# Antibody Fv mutations against a VRR-NUC domain-containing protein

Target, a VRR-NUC domain-containing protein: MASGFQNRIKREYEKKGYKVIKLAKTNANGITDLMCLKDGKSIFIESKEANDSLKELQKYRIDELKALGFDAFCLQDGKGRVYG

Starting Fv, numbered sequentially along each chain: VH: DVQLQESGPSLVKPSQTLSLTCSVTGDPDKVDQLSWIRKFPGNRLEYMGYVEDSGSTYYNPSLKSRISITRDTSKNQYYLDLNSVTTEDTATYYCANLRFDYWGQGTLVTVSA VL: DIVLTQSPATLSVTPGNSVSLSCRASQSVNKMLHWYQQKSHESPRLLIKFATMRESGIPSRFSGSGSGTDFTLSINSVETEDFGMYFCQQDNEDPYTFGGGTKLEIK

A model of the two together, with the target as the first chain:
Amino acid sequence: MASGFQNRIKREYEKKGYKVIKLAKTNANGITDLMCLKDGKSIFIESKEANDSLKELQKYRIDELKALGFDAFCLQDGKGRVYG
Amino acid sequence: DVQLQESGPSLVKPSQTLSLTCSVTGDPDKVDQLSWIRKFPGNRLEYMGYVEDSGSTYYNPSLKSRISITRDTSKNQYYLDLNSVTTEDTATYYCANLRFDYWGQGTLVTVSA
Amino acid sequence: DIVLTQSPATLSVTPGNSVSLSCRASQSVNKMLHWYQQKSHESPRLLIKFATMRESGIPSRFSGSGSGTDFTLSINSVETEDFGMYFCQQDNEDPYTFGGGTKLEIK
């Protein structure tokens, strides 16, 4: 089961017209939780519950995605965008 | 934080296997990919290969089938084996995580008769 | 293999002056190009990741630019602790490769 906060993010982006895909198991450890797709654009979102922390590998993946030209960031429940 | 340290012999004879250990202290769960890099006399760096947490490995084709990189999760150690060495394998050997900029101090291995 | 060609091989500079170091890739590495510093008897240290992103703790006098095949590391107002070797490194594809290095030395 995805977290409650992650599901709220998914619903928010679906309301904005994005197709939202959860990235559960990939060959890229630390990749963001969500991939949001609309009109040829991609947004990658890492979700963190209020009492969790962003891991170094997750920061690396966000930096890598941004270097490749994608919007990528971390949202934390109660804090908003905390990285990216 | 993570600390990496290489250990092993400083002198190896031609045709033998060079075997090095990389010991991880601090937070070993933050090492997702452990790489071996060597620096030759003259400051040329060569990426040798890696092993990931999954056990998957990659080896530089320049080393062909001479190289093996393995891990022992119970000891938080990684191993480099390089078979059939020659004097051209004389170098300073580093274990590293390139993504997070963790490097061991390096260990000079001289291959000499 | 992707060949990274660094130039010049040696830069002699008086502290306080600014320098630029070049790294050229034999094919595009996108922005997957990183810059390391290595002083004598030390391990390499990451300065710039992904062509332009300064690593935490690295002085602001270091900056990186470029994408694709042509990359530059700039050092504004070189300080005495900056002398040593500088390497570029790509991880766009296997095998990862390093440039031949630029030695920055006191004039």

All structures and binding effects here are model predictions, not experimental findings.

## Light-chain Asn30His and Phe50Arg

It would seem that light-chain Asn30His with Phe50Arg leaves predicted affinity far lower. In the parent, here the starting design, Asn30 in CDR-L1 touches target Leu68, while Phe50 in CDR-L2 lies across helical target residues Tyr60, Asp63, Glu64 and Ala67. The mutant cannot be placed reliably. Losing the ring is a plausible cause, though the two mutations are not separated.

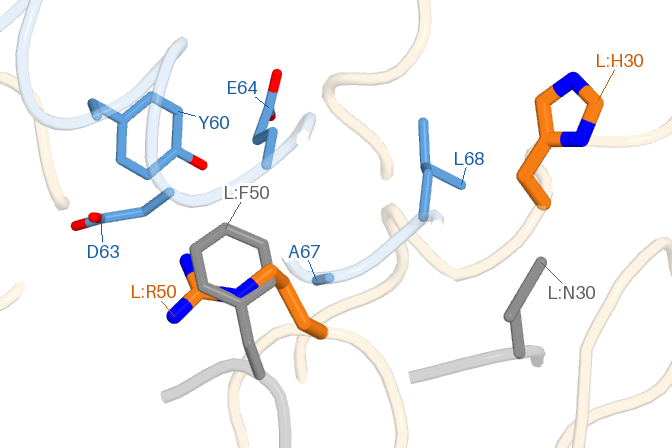
Light-chain Phe50Arg and Asn30His with target Tyr60, Asp63, Glu64, Ala67 and Leu68, showing old side chains in gray, new ones in orange and target residues in blue. The close-ups each come from a single predicted structure, whose polar contacts are dashed; the text follows the consensus of the predictions, so the two can differ.

## Heavy-chain Asp32Trp and Phe100Lys

Heavy-chain Asp32Trp with Phe100Lys appears to impair predicted binding severely. The parent's Asp32 in CDR-H1 meets target Leu57, and Phe100 in CDR-H3 covers target Glu56 and Leu57. The mutant's position is uncertain. Either added bulk or a charge beside the nonpolar leucine could be responsible.

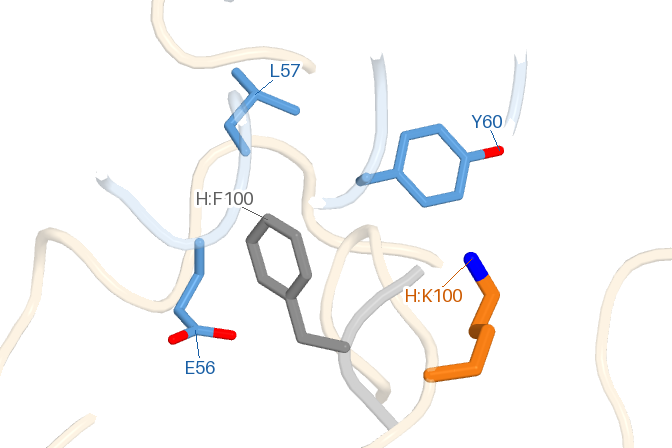
Heavy-chain Phe100Lys, laid onto the parent's pose, with target Glu56, Leu57 and Tyr60.

## Light-chain Phe50Tyr

The modelled interaction between the target and the light-chain Phe50Tyr mutant suffers. No dependable pose emerges to replace the parent's contacts with target Tyr60, Asp63, Glu64 and Ala67. Tyrosine adds only a hydroxyl, which suggests that this site has little tolerance for extra length or polarity.

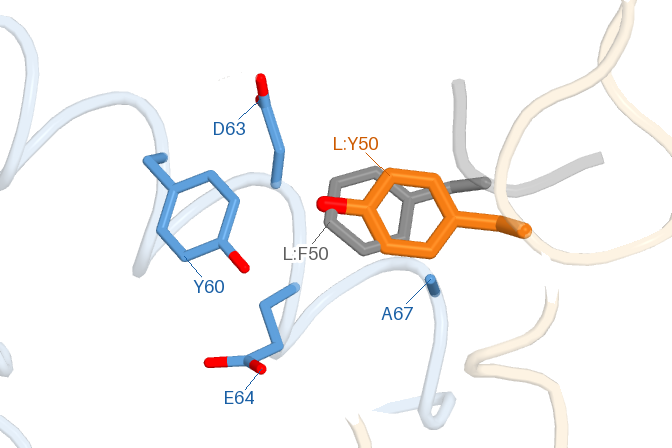
Light-chain Phe50Tyr with target Tyr60, Asp63, Glu64 and Ala67.

## Heavy-chain Asp32Tyr and light-chain Phe50Leu

The mutant with heavy-chain Asp32Tyr and light-chain Phe50Leu loses much of its predicted affinity. These mutations put a ring where aspartate meets target Leu57 and remove the ring beside target Tyr60. Leucine remains nonpolar but lacks a broad, flat face. With the pose unresolved, neither mutation can be singled out.

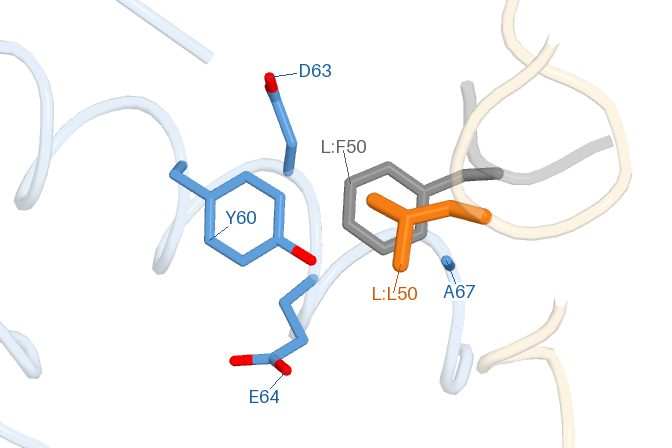
Light-chain Phe50Leu with target Tyr60, Asp63, Glu64 and Ala67.

## Light-chain Met32Tyr

Light-chain Met32Tyr is predicted to bind more strongly than the parent. Methionine in CDR-L1 rests against target Glu64, Ala67 and Leu68. Tyrosine concentrates on Glu64, both lying against it and hydrogen bonding to it, which methionine's side chain is poorly equipped to do.

The pose also shifts. Heavy-chain Asp32 gains a hydrogen bond to the target Leu57 backbone, and heavy-chain Leu98 reaches Leu57, while heavy-chain Phe100 leaves Glu56 and Leu57. Heavy-chain Arg99 moves away from the like-charged target Arg61, although heavy-chain Lys30 approaches target Lys59. The gain may reflect both the tyrosine's bond and this reseating. This mutant becomes the parent.

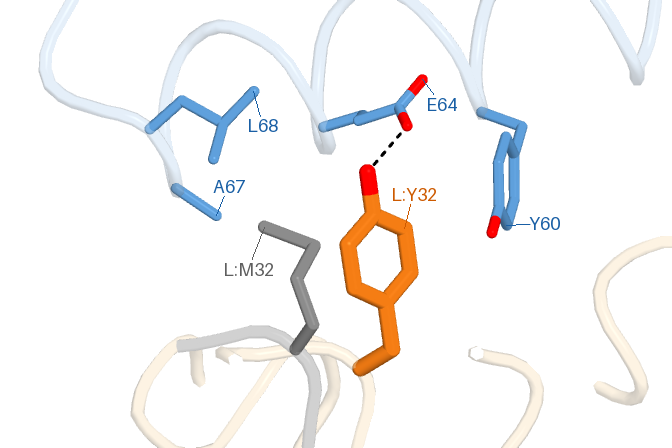
Light-chain Met32Tyr with target Tyr60, Glu64, Ala67 and Leu68.

## Heavy-chain Asp32Tyr

The binder with heavy-chain Asp32Tyr roughly matches the parent in predicted affinity. Aspartate's hydrogen bond to the target Leu57 backbone gives way to tyrosine contacts with Glu56 and Leu57. The backbones of heavy-chain Tyr32 and Gln33 now bond to Glu56, and heavy-chain Lys30 withdraws from target Lys59. These exchanges seem to balance, so the parent is kept. Tolerance of tyrosine here points toward light-chain Phe50Leu as the problem in the earlier pairing, although that parent differed.

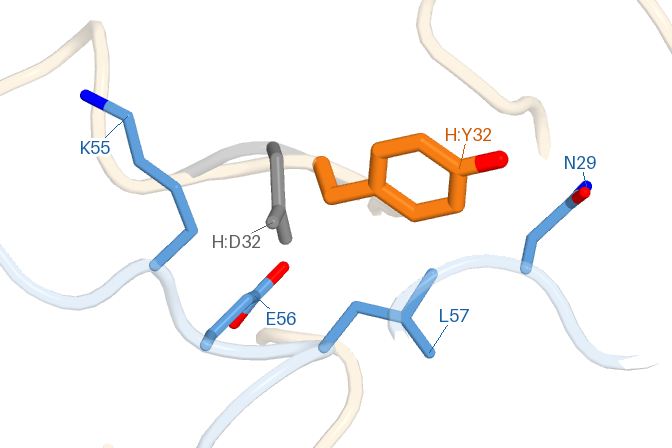
Heavy-chain Asp32Tyr with target Asn29, Lys55, Glu56 and Leu57.

## Light-chain Glu55Asp

It would seem that light-chain Glu55Asp leaves predicted affinity about where it was. Neither acid at this CDR-L2 position makes lasting contact with the target, so a shorter side chain with the same charge probably changes little. The parent stays.

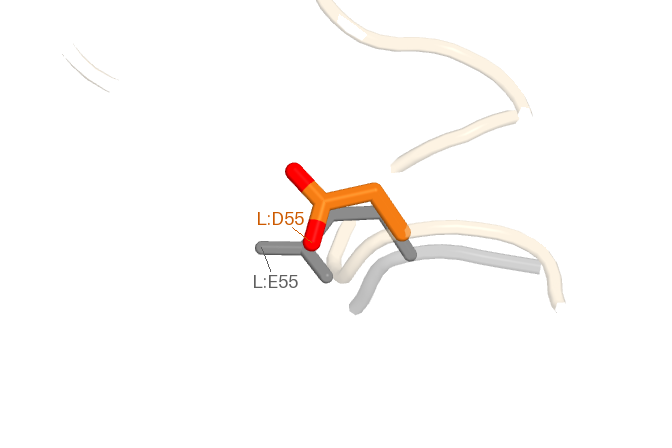
Light-chain Glu55Asp, with no target residue near enough to be drawn.

## Heavy-chain Arg99Asn and light-chain Met53Tyr

Heavy-chain Arg99Asn with light-chain Met53Tyr appears to weaken modelled binding greatly. The parent's Arg99 in CDR-H3 runs along target Glu56 and the like-charged Lys59 and forms a salt bridge with Asp63. Met53 in CDR-L2 touches target Asp63 and Ala67. Asparagine lacks arginine's reach and charge, and tyrosine is bulkier than methionine. Either could matter, and the mutant gives no trustworthy pose.

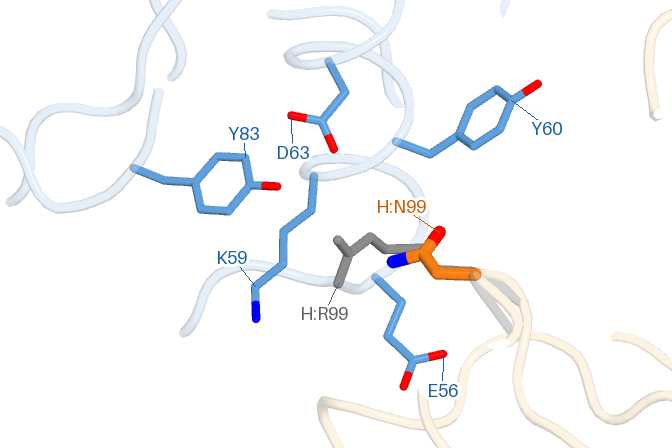
Heavy-chain Arg99Asn, laid onto the parent's pose, with target Glu56, Lys59, Tyr60, Asp63 and Tyr83.

## Heavy-chain Asp32Glu and light-chain Asp91Asn

The predicted interaction benefits from heavy-chain Asp32Glu together with light-chain Asp91Asn. Where aspartate bonds only to the target Leu57 backbone, the longer glutamate bonds to the backbones of both Glu56 and Leu57 and rests against Glu56 and the loop residue Lys55. Asn91 in CDR-L3 keeps the hydrogen bond to target Tyr60 while shedding a negative charge, which may suit a helix bearing several acids.

Light-chain Lys31 also gains contact with target Ala67, and heavy-chain Arg99 loses its salt bridge to Asp63. The credit cannot be divided between the mutations, and both enter the new parent.

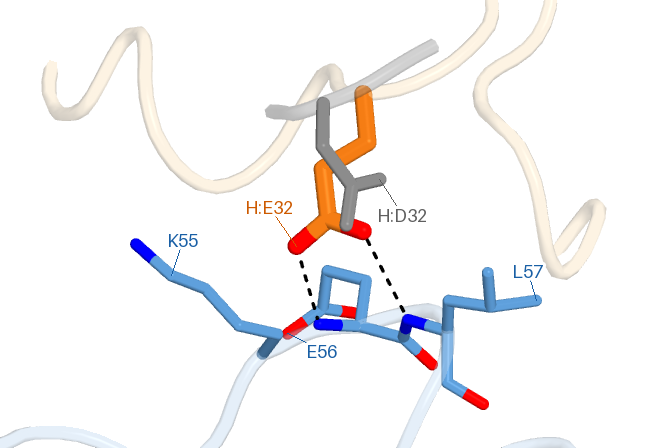
Heavy-chain Asp32Glu with target Lys55, Glu56 and Leu57.

## Heavy-chain Asn97Tyr

The heavy-chain Asn97Tyr mutant loses predicted affinity by a wide margin. Asparagine in CDR-H3 only grazes target Glu56, and tyrosine merely brushes Glu56 and Leu57, but the pose moves. Heavy-chain Glu32 loses its contacts with Lys55 and Glu56, including the bond to the Glu56 backbone, and heavy-chain Arg99 nears the positive target Arg61. Heavy-chain Phe100 and Tyr102 pick up Glu56, apparently without compensating. The larger ring probably unseats the heavy chain, so the parent is retained.

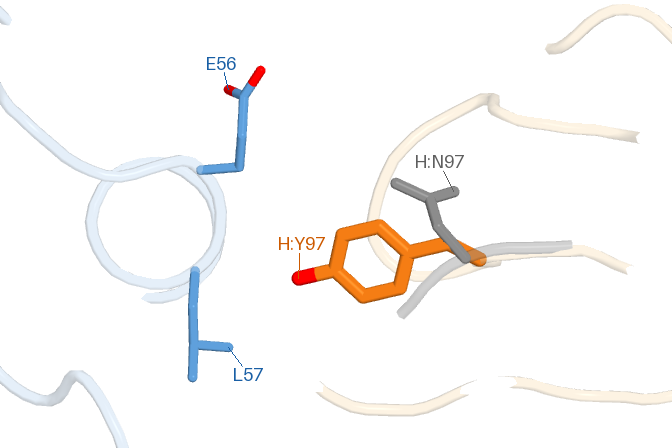
Heavy-chain Asn97Tyr with target Glu56 and Leu57, the old binder laid onto the new pose.

## Heavy-chain Arg99Leu

Against the parent, heavy-chain Arg99Leu is computed to be far weaker. Arginine in this parent lies along target Glu56, Lys59 and Tyr60 and forms a salt bridge with Glu56. The leucine mutant has no well-defined pose. Together with the asparagine result, this suggests that a long, positive side chain is worth the nearby charge of Lys59.

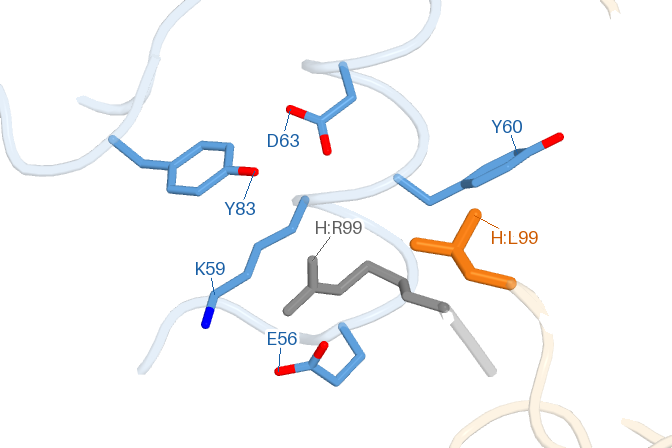
Heavy-chain Arg99Leu with target Glu56, Lys59, Tyr60, Asp63 and Tyr83.

## Heavy-chain Leu98Phe and light-chain Phe50Met

The binder with heavy-chain Leu98Phe and light-chain Phe50Met greatly underperforms the parent in the predictions. Phe98 in CDR-H3 keeps leucine's contacts with target Leu57 and Tyr60 and adds Glu56, while heavy-chain Arg99 stops lying against Glu56. Met50 holds target Glu64 and Ala67 but loses Tyr60 and Asp63. Light-chain Lys49 gains a hydrogen bond to Tyr83 on a target strand. Reduced coverage of the helix may explain the loss, though crowding by Phe98 remains possible.

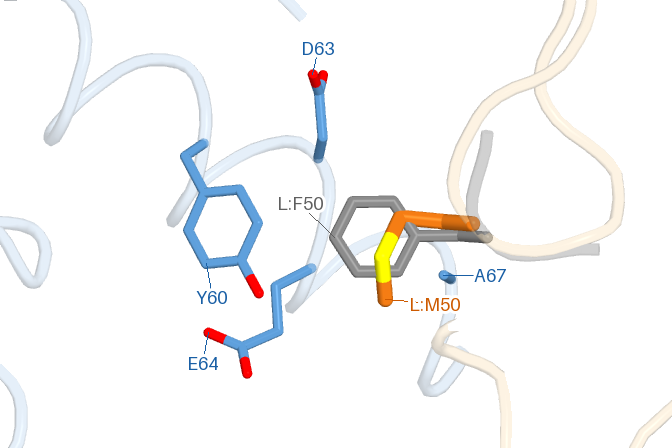
Light-chain Phe50Met with target Tyr60, Asp63, Glu64 and Ala67.

## Light-chain Phe50Glu

It would seem that light-chain Phe50Glu leaves expected affinity far lower. The mutant finds no reliable placement. Glutamate removes the ring that spans target Tyr60 to Ala67 and would put a negative charge beside Asp63 and Glu64. Repulsion may contribute, but the uncharged replacements also fare poorly, pointing to the ring's fit as the common factor.

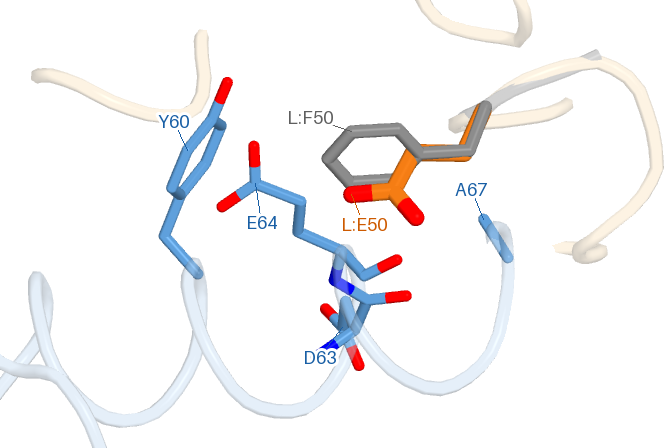
Light-chain Phe50Glu, laid onto the parent's pose, with target Tyr60, Asp63, Glu64 and Ala67.

## Heavy-chain Lys30Phe and Glu32Arg

Heavy-chain Lys30Phe with Glu32Arg appears to impair predicted binding. Phe30 in CDR-H1 removes a like charge near target Lys59 and touches Glu56. Arg32 bonds to Glu56 through its own backbone, but glutamate's bonds to the target backbone and its Lys55 contact are gone.

Heavy-chain Asn97 and Leu98 gain contacts with Glu56, heavy-chain Arg99 switches its salt bridge from Glu56 to Asp63, and light-chain Lys31 leaves Ala67. Arginine's side chain cannot accept hydrogen bonds as glutamate's does, a possible cost that cannot be separated from Lys30Phe.

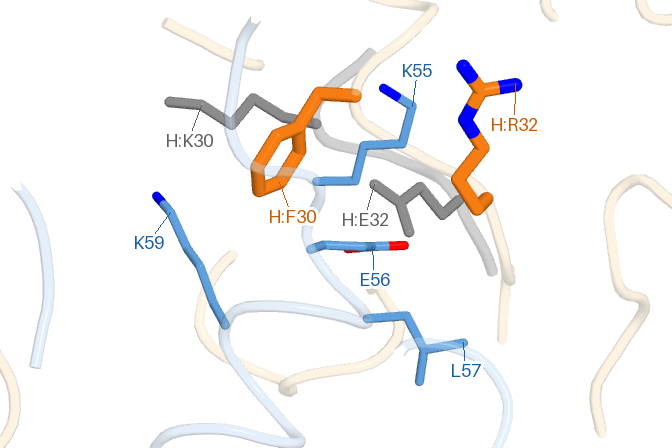
Heavy-chain Glu32Arg and Lys30Phe with target Lys55, Glu56, Leu57 and Lys59.

## Light-chain Asn30Ala and Phe50Leu

The modelled interaction suffers heavily with light-chain Asn30Ala and Phe50Leu. Alanine gives up asparagine's faint contact with target Leu68. Leu50 still meets target Asp63, Glu64 and Ala67 but misses Tyr60, and heavy-chain Arg99 no longer rests against Glu56. Methionine at position 50 also misses Tyr60, making the lost aromatic contact the likelier cause, though neither mutation is tested alone.

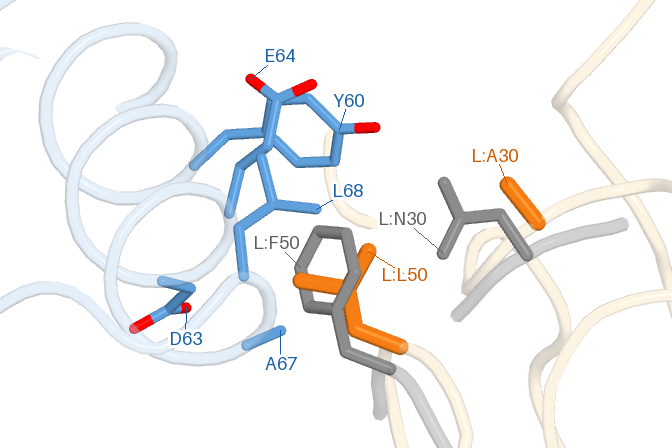
Light-chain Phe50Leu and Asn30Ala with target Tyr60, Asp63, Glu64, Ala67 and Leu68.

## Heavy-chain Glu32Asp and light-chain Arg54Leu

The mutant with heavy-chain Glu32Asp and light-chain Arg54Leu loses predicted affinity. Aspartate keeps the bonds to the target Glu56 and Leu57 backbones but no longer lies against Lys55 and Glu56. Neither residue at position 54 in CDR-L2 steadily contacts the target.

Heavy-chain Arg99 leaves target Tyr60 while gaining bonds to Asp63 and Tyr83, heavy-chain Asn97 bonds to Glu56, and light-chain Lys31 loses Ala67. Glutamate's extra reach seems useful, although an indirect effect of Arg54Leu is not excluded. The parent stands.

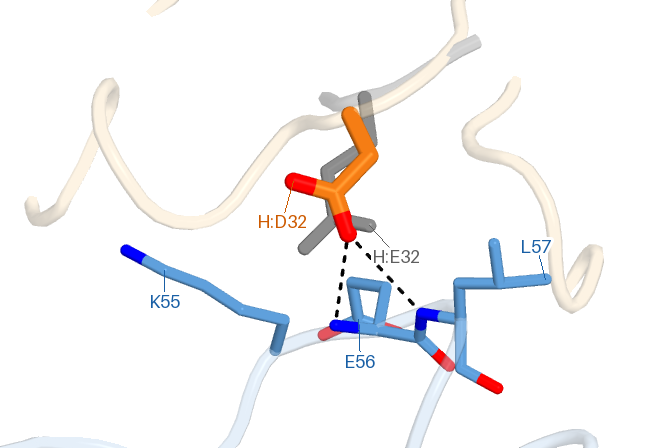
Heavy-chain Glu32Asp with target Lys55, Glu56 and Leu57.

## The best design and what the target favors

The best design carries heavy-chain Asp32Glu and light-chain Met32Tyr and Asp91Asn. It is predicted to bind far better than the starting Fv, with a confidently modelled interface.

Final Fv: VH: DVQLQESGPSLVKPSQTLSLTCSVTGDPDKVEQLSWIRKFPGNRLEYMGYVEDSGSTYYNPSLKSRISITRDTSKNQYYLDLNSVTTEDTATYYCANLRFDYWGQGTLVTVSA VL: DIVLTQSPATLSVTPGNSVSLSCRASQSVNKYLHWYQQKSHESPRLLIKFATMRESGIPSRFSGSGSGTDFTLSINSVETEDFGMYFCQQNNEDPYTFGGGTKLEIK

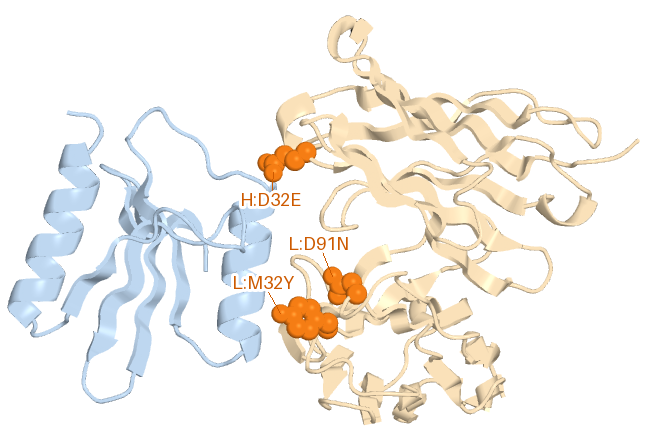
The final complex, with the target in pale blue, the binder in pale orange and side chains that differ from the start as orange spheres.

The predictions favor a binder that follows the target's helical surface from Glu56 to Ala67. On the light chain, they favor phenylalanine at 50, spanning target Tyr60, Asp63, Glu64 and Ala67, and tyrosine at 32, hydrogen bonding to Glu64. A hydrogen-bond partner for Tyr60 sits at 91, where neutral asparagine serves. Framework Lys49 pairs with Asp63, and Lys31 and Met53 touch Ala67, though their individual contributions are untested.

On the heavy chain, the predictions favor arginine at 99, whose length and charge suit target Glu56 and Tyr60. Glutamate at 32 reaches Lys55 and the backbone of Glu56 and Leu57, although its benefit is seen only alongside another mutation. Leu98 supplies nonpolar contact with Leu57 and Tyr60.

The predictions argue against replacing light-chain Phe50, even with tyrosine, against shorter, uncharged residues at heavy-chain 99, and against a bulky ring at heavy-chain 97. New bonds elsewhere do not appear to make up for disturbing these central contacts.